# Antibody Fv designs against an Ada metal-binding domain protein

An aspartate that follows a proline in a loop is the most distinctive residue of this site, which also takes in neighbouring strands and an alanine-rich helix. The target is a bacterial Ada DNA repair metal-binding domain-containing protein, and the binder is an antibody Fv. All structures and effects described here come from computational prediction, and no binding has been measured.

Target sequence: MTSPDPTPKLYQLVGPDGTRYSSPDKGTLGGYRKERRYGRLDCKAARRALATGRGYEQQRVFFADEAAAIAAGYRPCAVCMPEAYKAWKTKG

Starting Fv: VH: EVQLVESGGGLVQPGGSLKLSCAASGFTFSEASVHWVRQASGKGLEWVGRIIAKENGYATAYAASMRGRLTISRDDSKNTAFLQMNSLKSDDTAMYYCVIRGDNPFSQWGQGTLVTVSS VL: DIVMTQSPLSLSVTPGEPASISCRSSQSVRASNGVSFLEWYLQKPGQSPQPLIYLASNRYSGVPDRFSGSGSGTDFTLKIIRVEAEDAGTYYCMQSLHLPFTFGQGTRLEIK

Modelled complex:
């Protein structure tokens, strides 16, 4: 007999229409709402910003994938996703 | 109580223009995305376009069928969104719905405003 | 554009009996984290559409628990365990992952 988890872990994500929703599934990308930037979860620039504690965490968002982030109006991080960033810039 | 009221529909000749409004109350409008969906008489629903909230850059997107003929905008100080339609064709005749989408999640549809494009 | 195909296009159900409506997308609406961005709406006769289901299987607030959504990726189902007279109308699925968002053609449910 397995023990039930009375409170399933939920993650807050930003959907393709820019609104937040709860999901049992983690996001695969992170974002910074203030500048509408998305990137890898292991981005070194994001980790450094989180370590400073200067309000970055309050602006931190998460996306199911890149399609969701793009639809929500976010642009790729030049640091951790340089090829996506180049593609975004040339599209204008 | 959440309320959405579309207005600005009516009869217009082909090639003409109309500006639809969606007035909202009873929730934090500035945090919601605003979508427009239309339905021709006896037909299904067609997503037309949307504008997302200011904190997400007011990004707009449009269906291919409306390419180049629509502008969606919003005035958060008046809790109102707009759909400017230009170069109207007879197959744009439909009921136009304003749809508000918000966190937790929230989805509210207005009652619609009828646009008739006929000579 | 992603084409959403519903079946059946029409069905007639005796009150108290179950109903099942299928929705299939022409390409996956499942994001990389496994979440499917599939919604269901009901349009009762003479009314504007009302929300039922988001993210394939979650009921919007106020939606009776006789409605349930299931499926992932490209194949989705809306079920009504015991149909009531007030459930009559046209049911639409909509994908909300890839712009432009698109609806299925609708399924008319009649109550006998």
């Amino acid at each position: 007999m397995t023990s039930p988890d009375p409170t399933p872990k939920l993650y807050q994500l930003v959907g393709p229409d820019g609104t937040r929703y709860s999901s049992p599934d983690k996001g695969t990308l992170g974002g910074y709402r203030k500048e509408r930037r998305y990137g890898r979860l292991d981005c070194k620039a994001a980790r450094r910003a989180l370590a400073t504690g200067r309000g970055y965490e309050q602006q931190r968002v998460f996306f199911a994938d890149e399609a969701a982030a793009i639809a929500a109006g976010y642009r790729p991080c030049a640091v951790c996703m340089p090829e996506a960033y180049k593609a975004w810039k040339t599209k204008g | 109580e959440v309320q959405l009221v579309e207005s600005g529909g009516g009869l217009v000749q082909p090639g003409g223009s109309l500006k639809l409004s969606c007035a909202a109350s009873g929730f934090t409008f500035s945090e919601a995305s605003v979508h427009w969906v239309r339905q021709a008489s006896g037909k299904g629903l067609e997503w037309v376009g949307r504008i997302i909230a200011k904190e997400n850059g007011y990004a707009t997107a449009y269906a291919a069928s409306m390419r180049g003929r629509l502008t969606i905008s919003r005035d958060d100080s008046k809790n109102t969104a707009f759909l400017q339609m230009n170069s109207l064709k007879s197959d744009d005749t439909a009921m136009y719905y304003c749809v508000i989408r918000g966190d937790n999640p929230f989805s509210q549809w207005g009652q619609g405003t009828l646009v008739t494009v006929s000579s | 554009d992603i084409v959403m195909t519903q079946s059946p296009l029409s069905l007639s159900v005796t009150p108290g009996e179950p109903a099942s409506i299928s929705c299939r997308s022409s390409q996956s609406v499942r994001a990389s984290n496994g979440v499917s961005f599939l919604e269901w709406y009901l349009q009762k006769p003479g009314q504007s559409p009302q929300p039922l289901i988001y993210l394939a299987s979650n009921r919007y607030s106020g939606v009776p628990d006789r409605f349930s959504g299931s499926g992932s990726g490209t194949d989705f189902t809306l079920k009504i365990i015991r149909v009531e007279a007030e459930d009559a109308g046209t049911y639409y699925c909509m994908q909300s992952l890839h712009l432009p968002f698109t609806f299925g053609q609708g399924t008319r449910l009649e109550i006998k």

Numbering is sequential along each chain and follows no antibody scheme. Binder residues are labelled heavy or light. At the start, heavy R101 forms a salt bridge with the loop aspartate, target D17, while light CDR-L1 lies across target Y21, A64 and D65. Each design is made from, and compared with, the best one so far, called the template.

Design 1. Light S32→K, in CDR-L1, is predicted to improve binding. The serine packs against target D65 and hydrogen-bonds to it through its backbone. Lysine keeps both interactions and also reaches target T28. No salt bridge appears, so the gain may owe more to added packing than to charge. This design becomes the template.

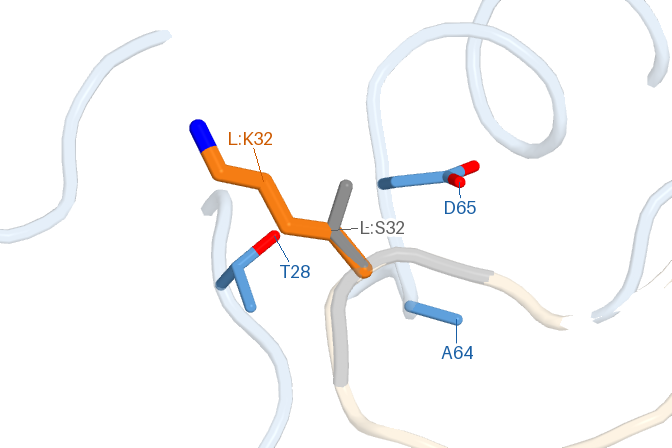
Light S32→K near target T28, A64 and D65, with the old side chain in gray, the new one in orange and target residues in blue. The close-ups each come from a single predicted structure, whose polar contacts are dashed; only those that persist from model to model count as bonds in the text.

Design 2. With light A31→L, also in CDR-L1, the modelled interface deteriorates sharply. Alanine rests on target A64 and D65, and leucine adds target A68. However, light F37 leaves target A64, light V35 shifts from target D25 to Y21, and heavy N104 loses its backbone hydrogen bond with target R20. The larger side chain probably displaces its surroundings, despite new hydrogen bonds from light N33 to target Y21 and S23. The template stands.

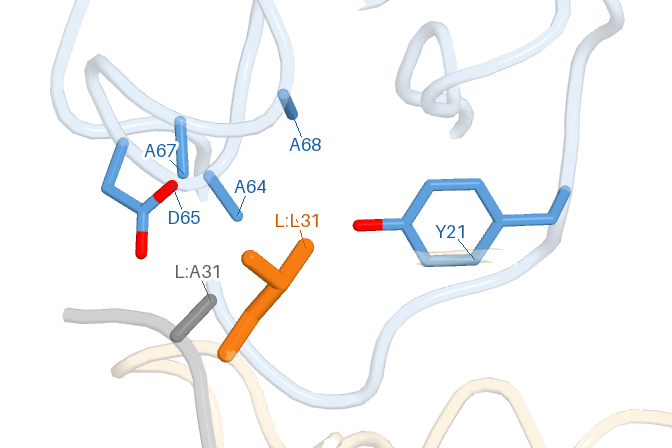
Light A31→L with target Y21, A64, D65, A67 and A68.

Design 3. Heavy I52→L, in CDR-H2, is predicted to bind more tightly. Both isomers pack on target D17 and A72, but the nearby hydrogen bonds rearrange: heavy N56 trades the backbone of target G18 for that of A72, and heavy R50 releases the backbone of target P16. Moving the branch point away from the main chain may ease the fit, although the contacts alone do not explain the gain. The leucine is carried forward.

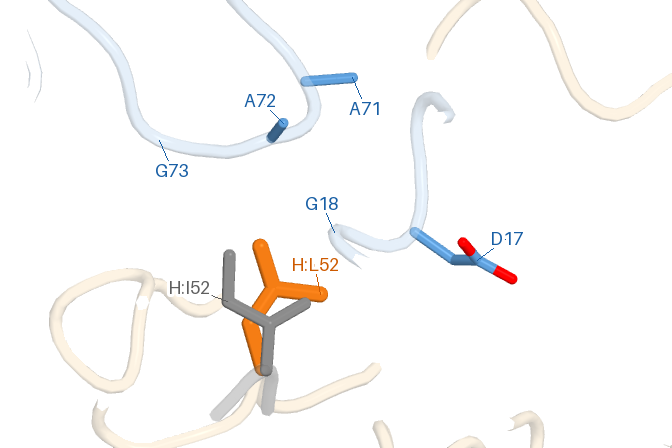
Heavy I52→L beside target D17, G18, A71, A72 and G73.

Design 4. Light A31→L, now on the template containing heavy L52, is predicted to impair binding severely. Where alanine touches target A64 and D65, leucine holds only A64. Light N33 gives up the backbone of target K26 for Y21 and S23, and the bond between heavy N104 and target R20 breaks again. Similar disruption in both backgrounds suggests a lack of room, and alanine stays.

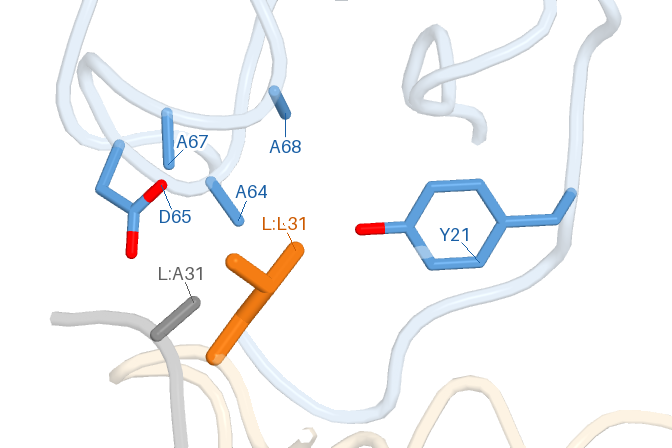
Light A31→L in the heavy L52 background, with target Y21, A64, D65, A67 and A68.

Design 5. Heavy L52→W makes the modelled interface deteriorate markedly. Tryptophan keeps leucine's contacts with target D17 and A72 and extends to G18. Meanwhile heavy E55 loses its salt bridge with target R33, and heavy N56 its hydrogen bond to target A72. The indole ring seems too bulky to sit between loop and helix without moving CDR-H2, so it is not kept.

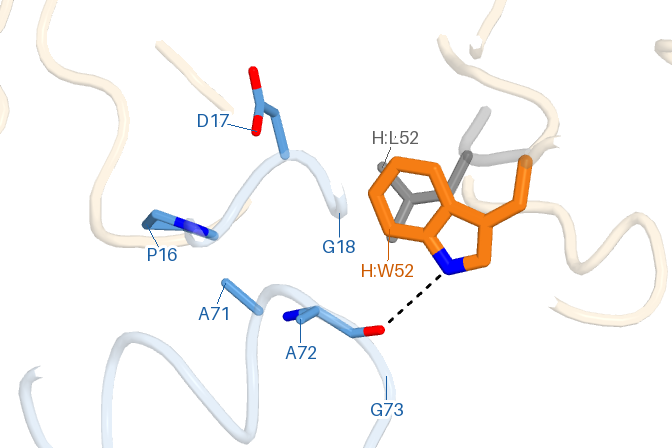
Heavy L52→W among target P16, D17, G18, A71, A72 and G73.

Design 6. Light F37→P, in CDR-L1, is predicted to bind far more weakly. Phenylalanine spans target P16, Y21 and A64, a nonpolar patch well suited to an aromatic ring. Proline makes no lasting contact with the target, and light A31 and K32 lose interactions with target D65. The substitution probably both uncovers the patch and distorts the loop. The template is unchanged.

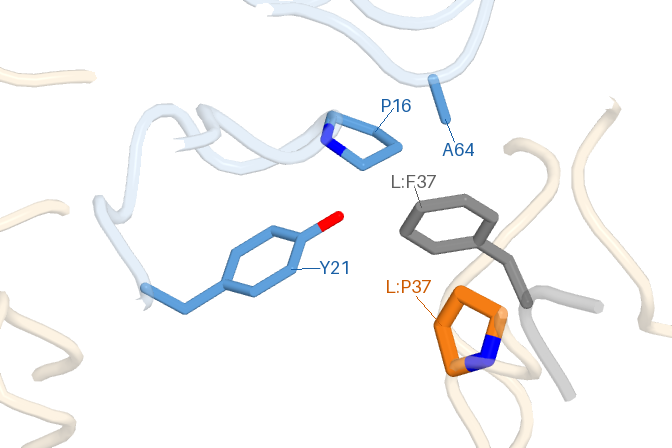
Light F37→P facing target P16, Y21 and A64.

Design 7. Light K32→S, a return to the starting residue, is predicted to impair binding. Serine preserves the backbone hydrogen bond to target D65 but here lacks lysine's packing against it. Next door, light N33 loses its backbone bond with target A64. This agrees with design 1 in suggesting that a larger side chain helps seat the loop, and lysine remains.

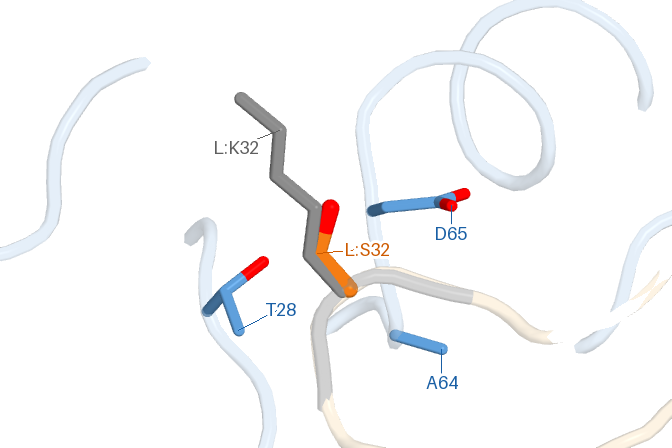
Light K32→S near target T28, A64 and D65.

Design 8. After heavy G57→Q, in CDR-H2, the modelled interface deteriorates. Glycine only grazes target R36, whereas glutamine packs against it. Heavy N56, however, swings from the backbone of target A72 back to G18, and light N33 loses its bond with target A64. Glycine may allow a turn conformation that matters more than the added contact, and the template keeps it.

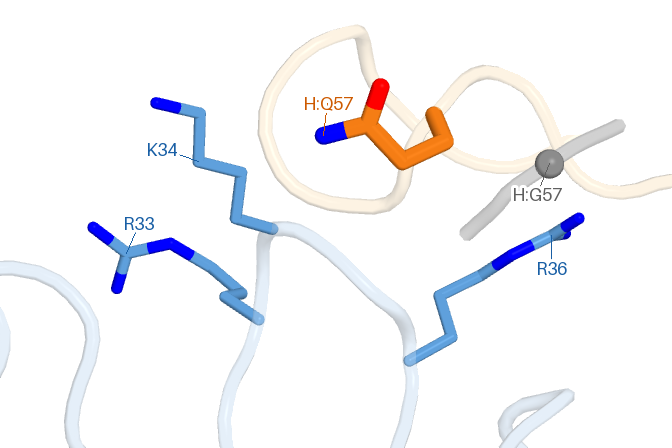
Heavy G57→Q alongside target R33, K34 and R36.

Design 9. Light A31→Y is predicted to impair binding greatly. The model cannot place this variant on the target with confidence, so there are no reliable new contacts to compare. As with leucine, the likely cause is that the space alanine occupies against target A64 and D65 is too tight. The substitution is dropped.

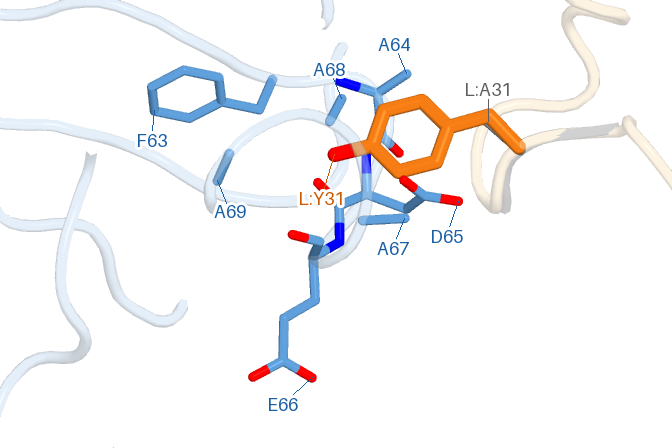
Light A31→Y, laid onto the template's pose, with target F63 through A69.

Design 10. Light S96→A, in CDR-L3, leaves predicted binding essentially unchanged. Either residue only brushes target P16, so the hydroxyl appears to contribute little. The template retains serine.

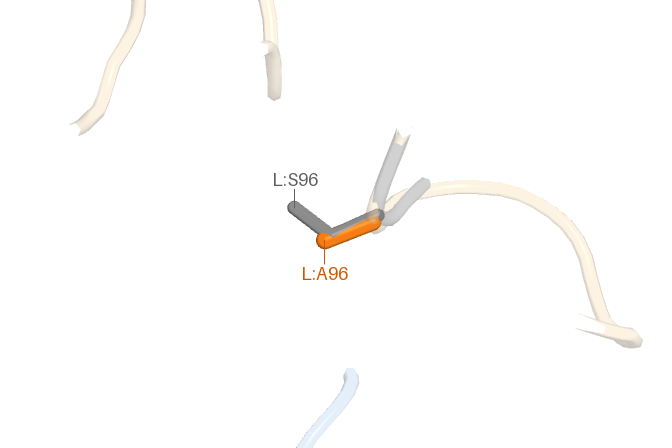
Light S96→A, with no target residue near enough to be drawn.

Design 11. With heavy A32→S, in CDR-H1, the modelled interface is about as good as before. Neither residue is in regular contact with the target. Neighbouring heavy S33 comes to pack on target D17, without evident benefit, and the substitution is not carried forward.

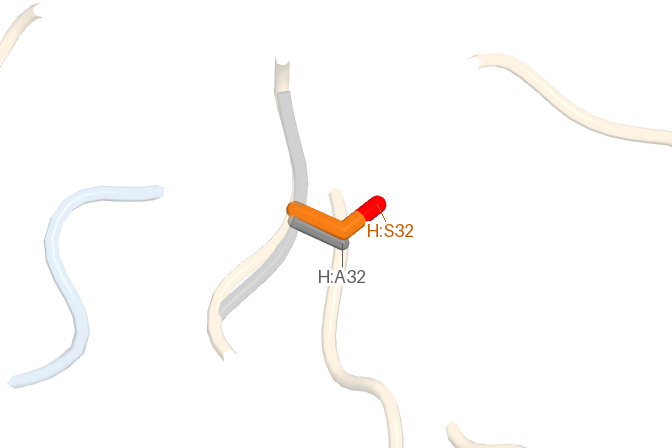
Heavy A32→S, with no target residue within drawing range.

Design 12. Heavy S33→D/N56→G, in CDR-H1 and CDR-H2, is predicted to bind much more weakly. In the template, the serine lies at the edge of target D17 and T19, and the asparagine hydrogen-bonds to the backbone of target A72. The variant has no dependable binding pose. An acid beside target D17 could be repelled, and glycine removes the hydrogen-bonding amide, but the two effects cannot be separated. Neither substitution is kept.

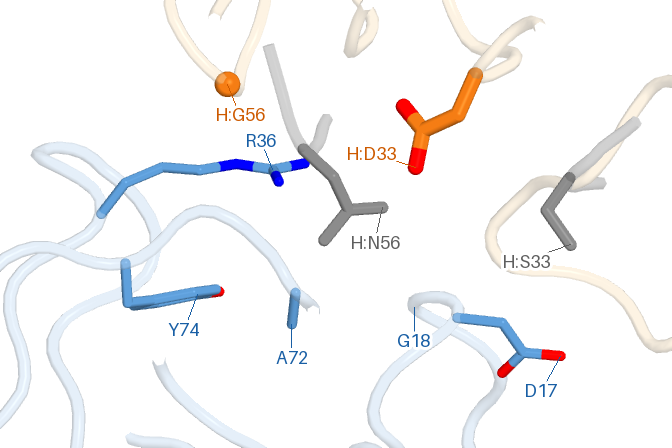
Heavy S33→D/N56→G with target D17, G18, R36, A72 and Y74.

Design 13. Light F37→W causes the modelled interface to deteriorate steeply. Tryptophan still covers target P16 and Y21 but contacts G15 in place of A64. Light N33 also loses its backbone bond with target A64, and light V35 leaves target D25. Aromatic character is apparently not enough, as the wider ring seems to unseat CDR-L1. Phenylalanine stays.

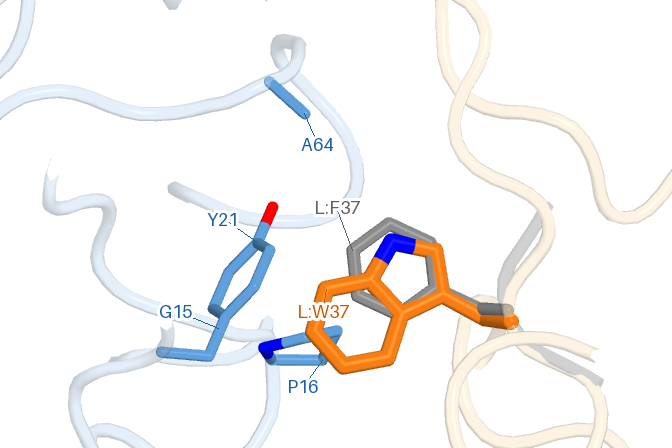
Light F37→W against target G15, P16, Y21 and A64.

Design 14. Heavy H35→R/P105→Q, in CDR-H1 and CDR-H3, is predicted to improve binding. Histidine scarcely reaches target D17, while the longer, positively charged arginine forms a salt bridge with it. Glutamine skims target Y21, where proline had no persistent contact. In addition, heavy R101 packs on target D17, heavy S33 hydrogen-bonds to that residue's backbone, and the backbone of heavy G102 bonds to target T19. The salt bridge is a plausible cause, but replacing proline could also relax CDR-H3, and neither substitution is tested alone. Both enter the template.

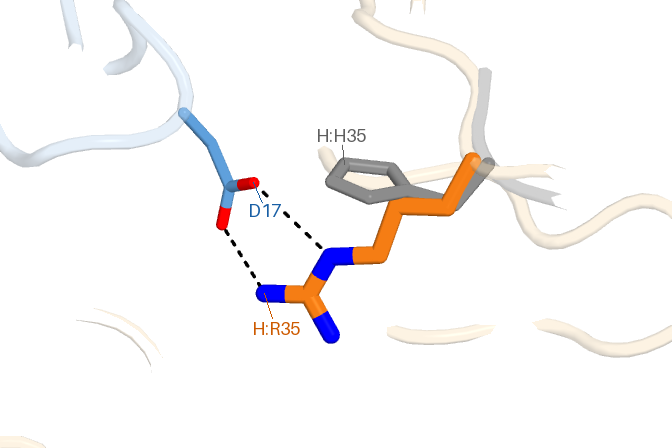
Heavy H35→R, one of this design's two substitutions, with target D17.

Design 15. Heavy L52→K is predicted to bind more weakly. Lysine keeps leucine's packing on target D17, exchanges A72 for G18, and hydrogen-bonds to the backbone of target A71. Heavy R50 loses its own bond to that backbone, and light A31 lifts off target A64 and D65. The lysine may merely compete with heavy R50 while giving up a useful nonpolar contact. Leucine is retained.

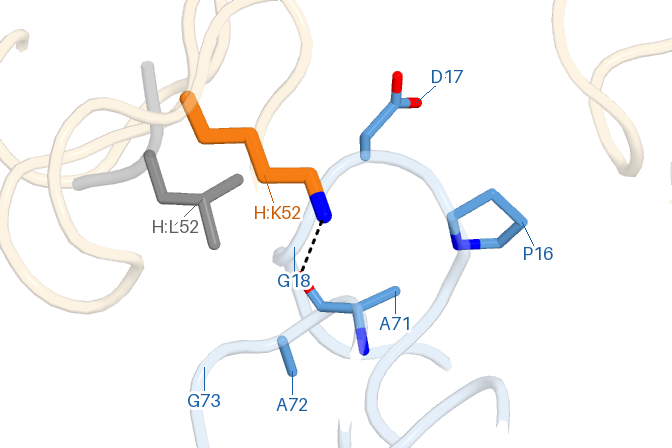
Heavy L52→K among target P16, D17, G18, A71, A72 and G73.

Design 16. With light F37→L, the modelled interface deteriorates. Leucine contacts target P16 but misses Y21 and A64, and light L97 comes away from target A68. Together with the proline and tryptophan results, this suggests that the patch needs a side chain of phenylalanine's size and shape, so the template stands.

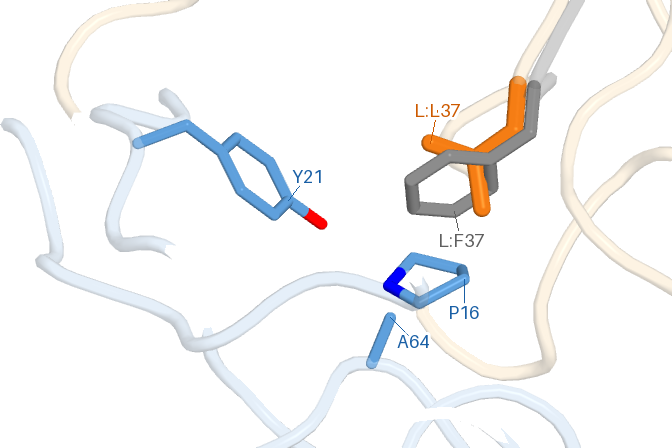
Light F37→L facing target P16, Y21 and A64.

Design 17. Light K32→D makes little difference to predicted binding. Like lysine, aspartate packs on target D65 and keeps the backbone hydrogen bond to it, and it also touches target T28. Placing a negative charge close to D65 brings no evident net penalty, which argues that packing matters more than charge here. Lysine stays in the template.

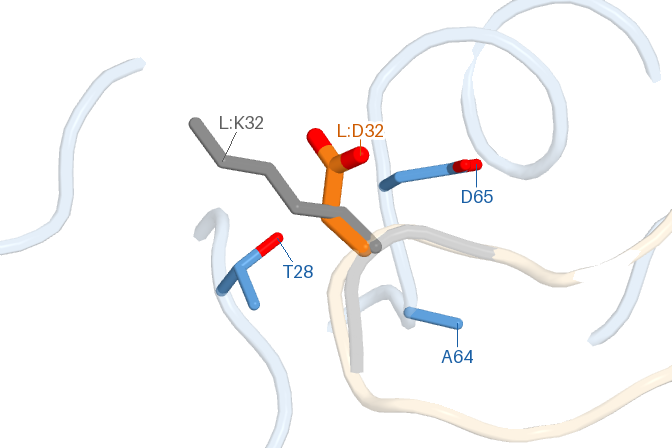
Light K32→D near target T28, A64 and D65.

The best overall is design 14, which carries heavy H35→R/I52→L/P105→Q and light S32→K. Its interface is modelled with confidence, and it is predicted to bind far more tightly than the starting Fv.

Final Fv: VH: EVQLVESGGGLVQPGGSLKLSCAASGFTFSEASVRWVRQASGKGLEWVGRILAKENGYATAYAASMRGRLTISRDDSKNTAFLQMNSLKSDDTAMYYCVIRGDNQFSQWGQGTLVTVSS VL: DIVMTQSPLSLSVTPGEPASISCRSSQSVRAKNGVSFLEWYLQKPGQSPQPLIYLASNRYSGVPDRFSGSGSGTDFTLKIIRVEAEDAGTYYCMQSLHLPFTFGQGTRLEIK

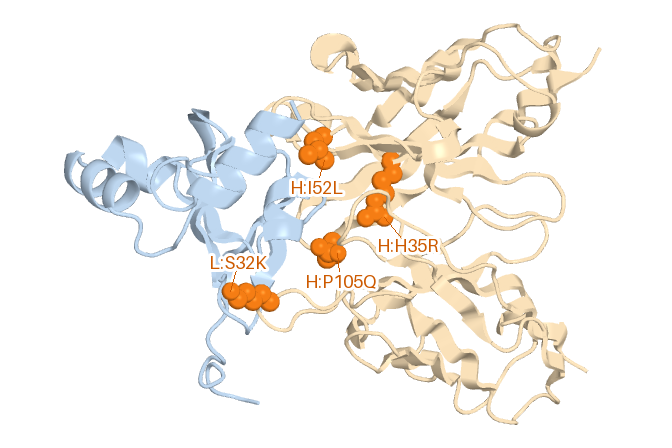
The whole final complex, with the target in pale blue, the binder in pale orange and side chains that differ from the start as orange spheres.

The predictions favor a binder that meets target D17 with positive charge, supplied here by heavy R35 and R101, although the evidence for R35 comes only in combination with heavy Q105. Backbone hydrogen bonds support this core: heavy G102, D103 and N104 engage target T19 and R20, while heavy R50 and N56 bond to target P16, A71 and A72.

Elsewhere they favor close shape matching. The preferred residues are phenylalanine at light 37 over target P16, Y21 and A64, leucine at heavy 52 between target D17 and A72, a small alanine at light 31, and glycine at heavy 57. Light 32 does best with a side chain that packs on target D65, and either lysine or aspartate serves.

The changes to avoid are added bulk at light 31, tryptophan or lysine at heavy 52, and a larger or smaller replacement for light F37. Combining an acid at heavy 33 with loss of the heavy N56 side chain is also disfavored. In these models, a new contact is often outweighed when it displaces the interactions around it.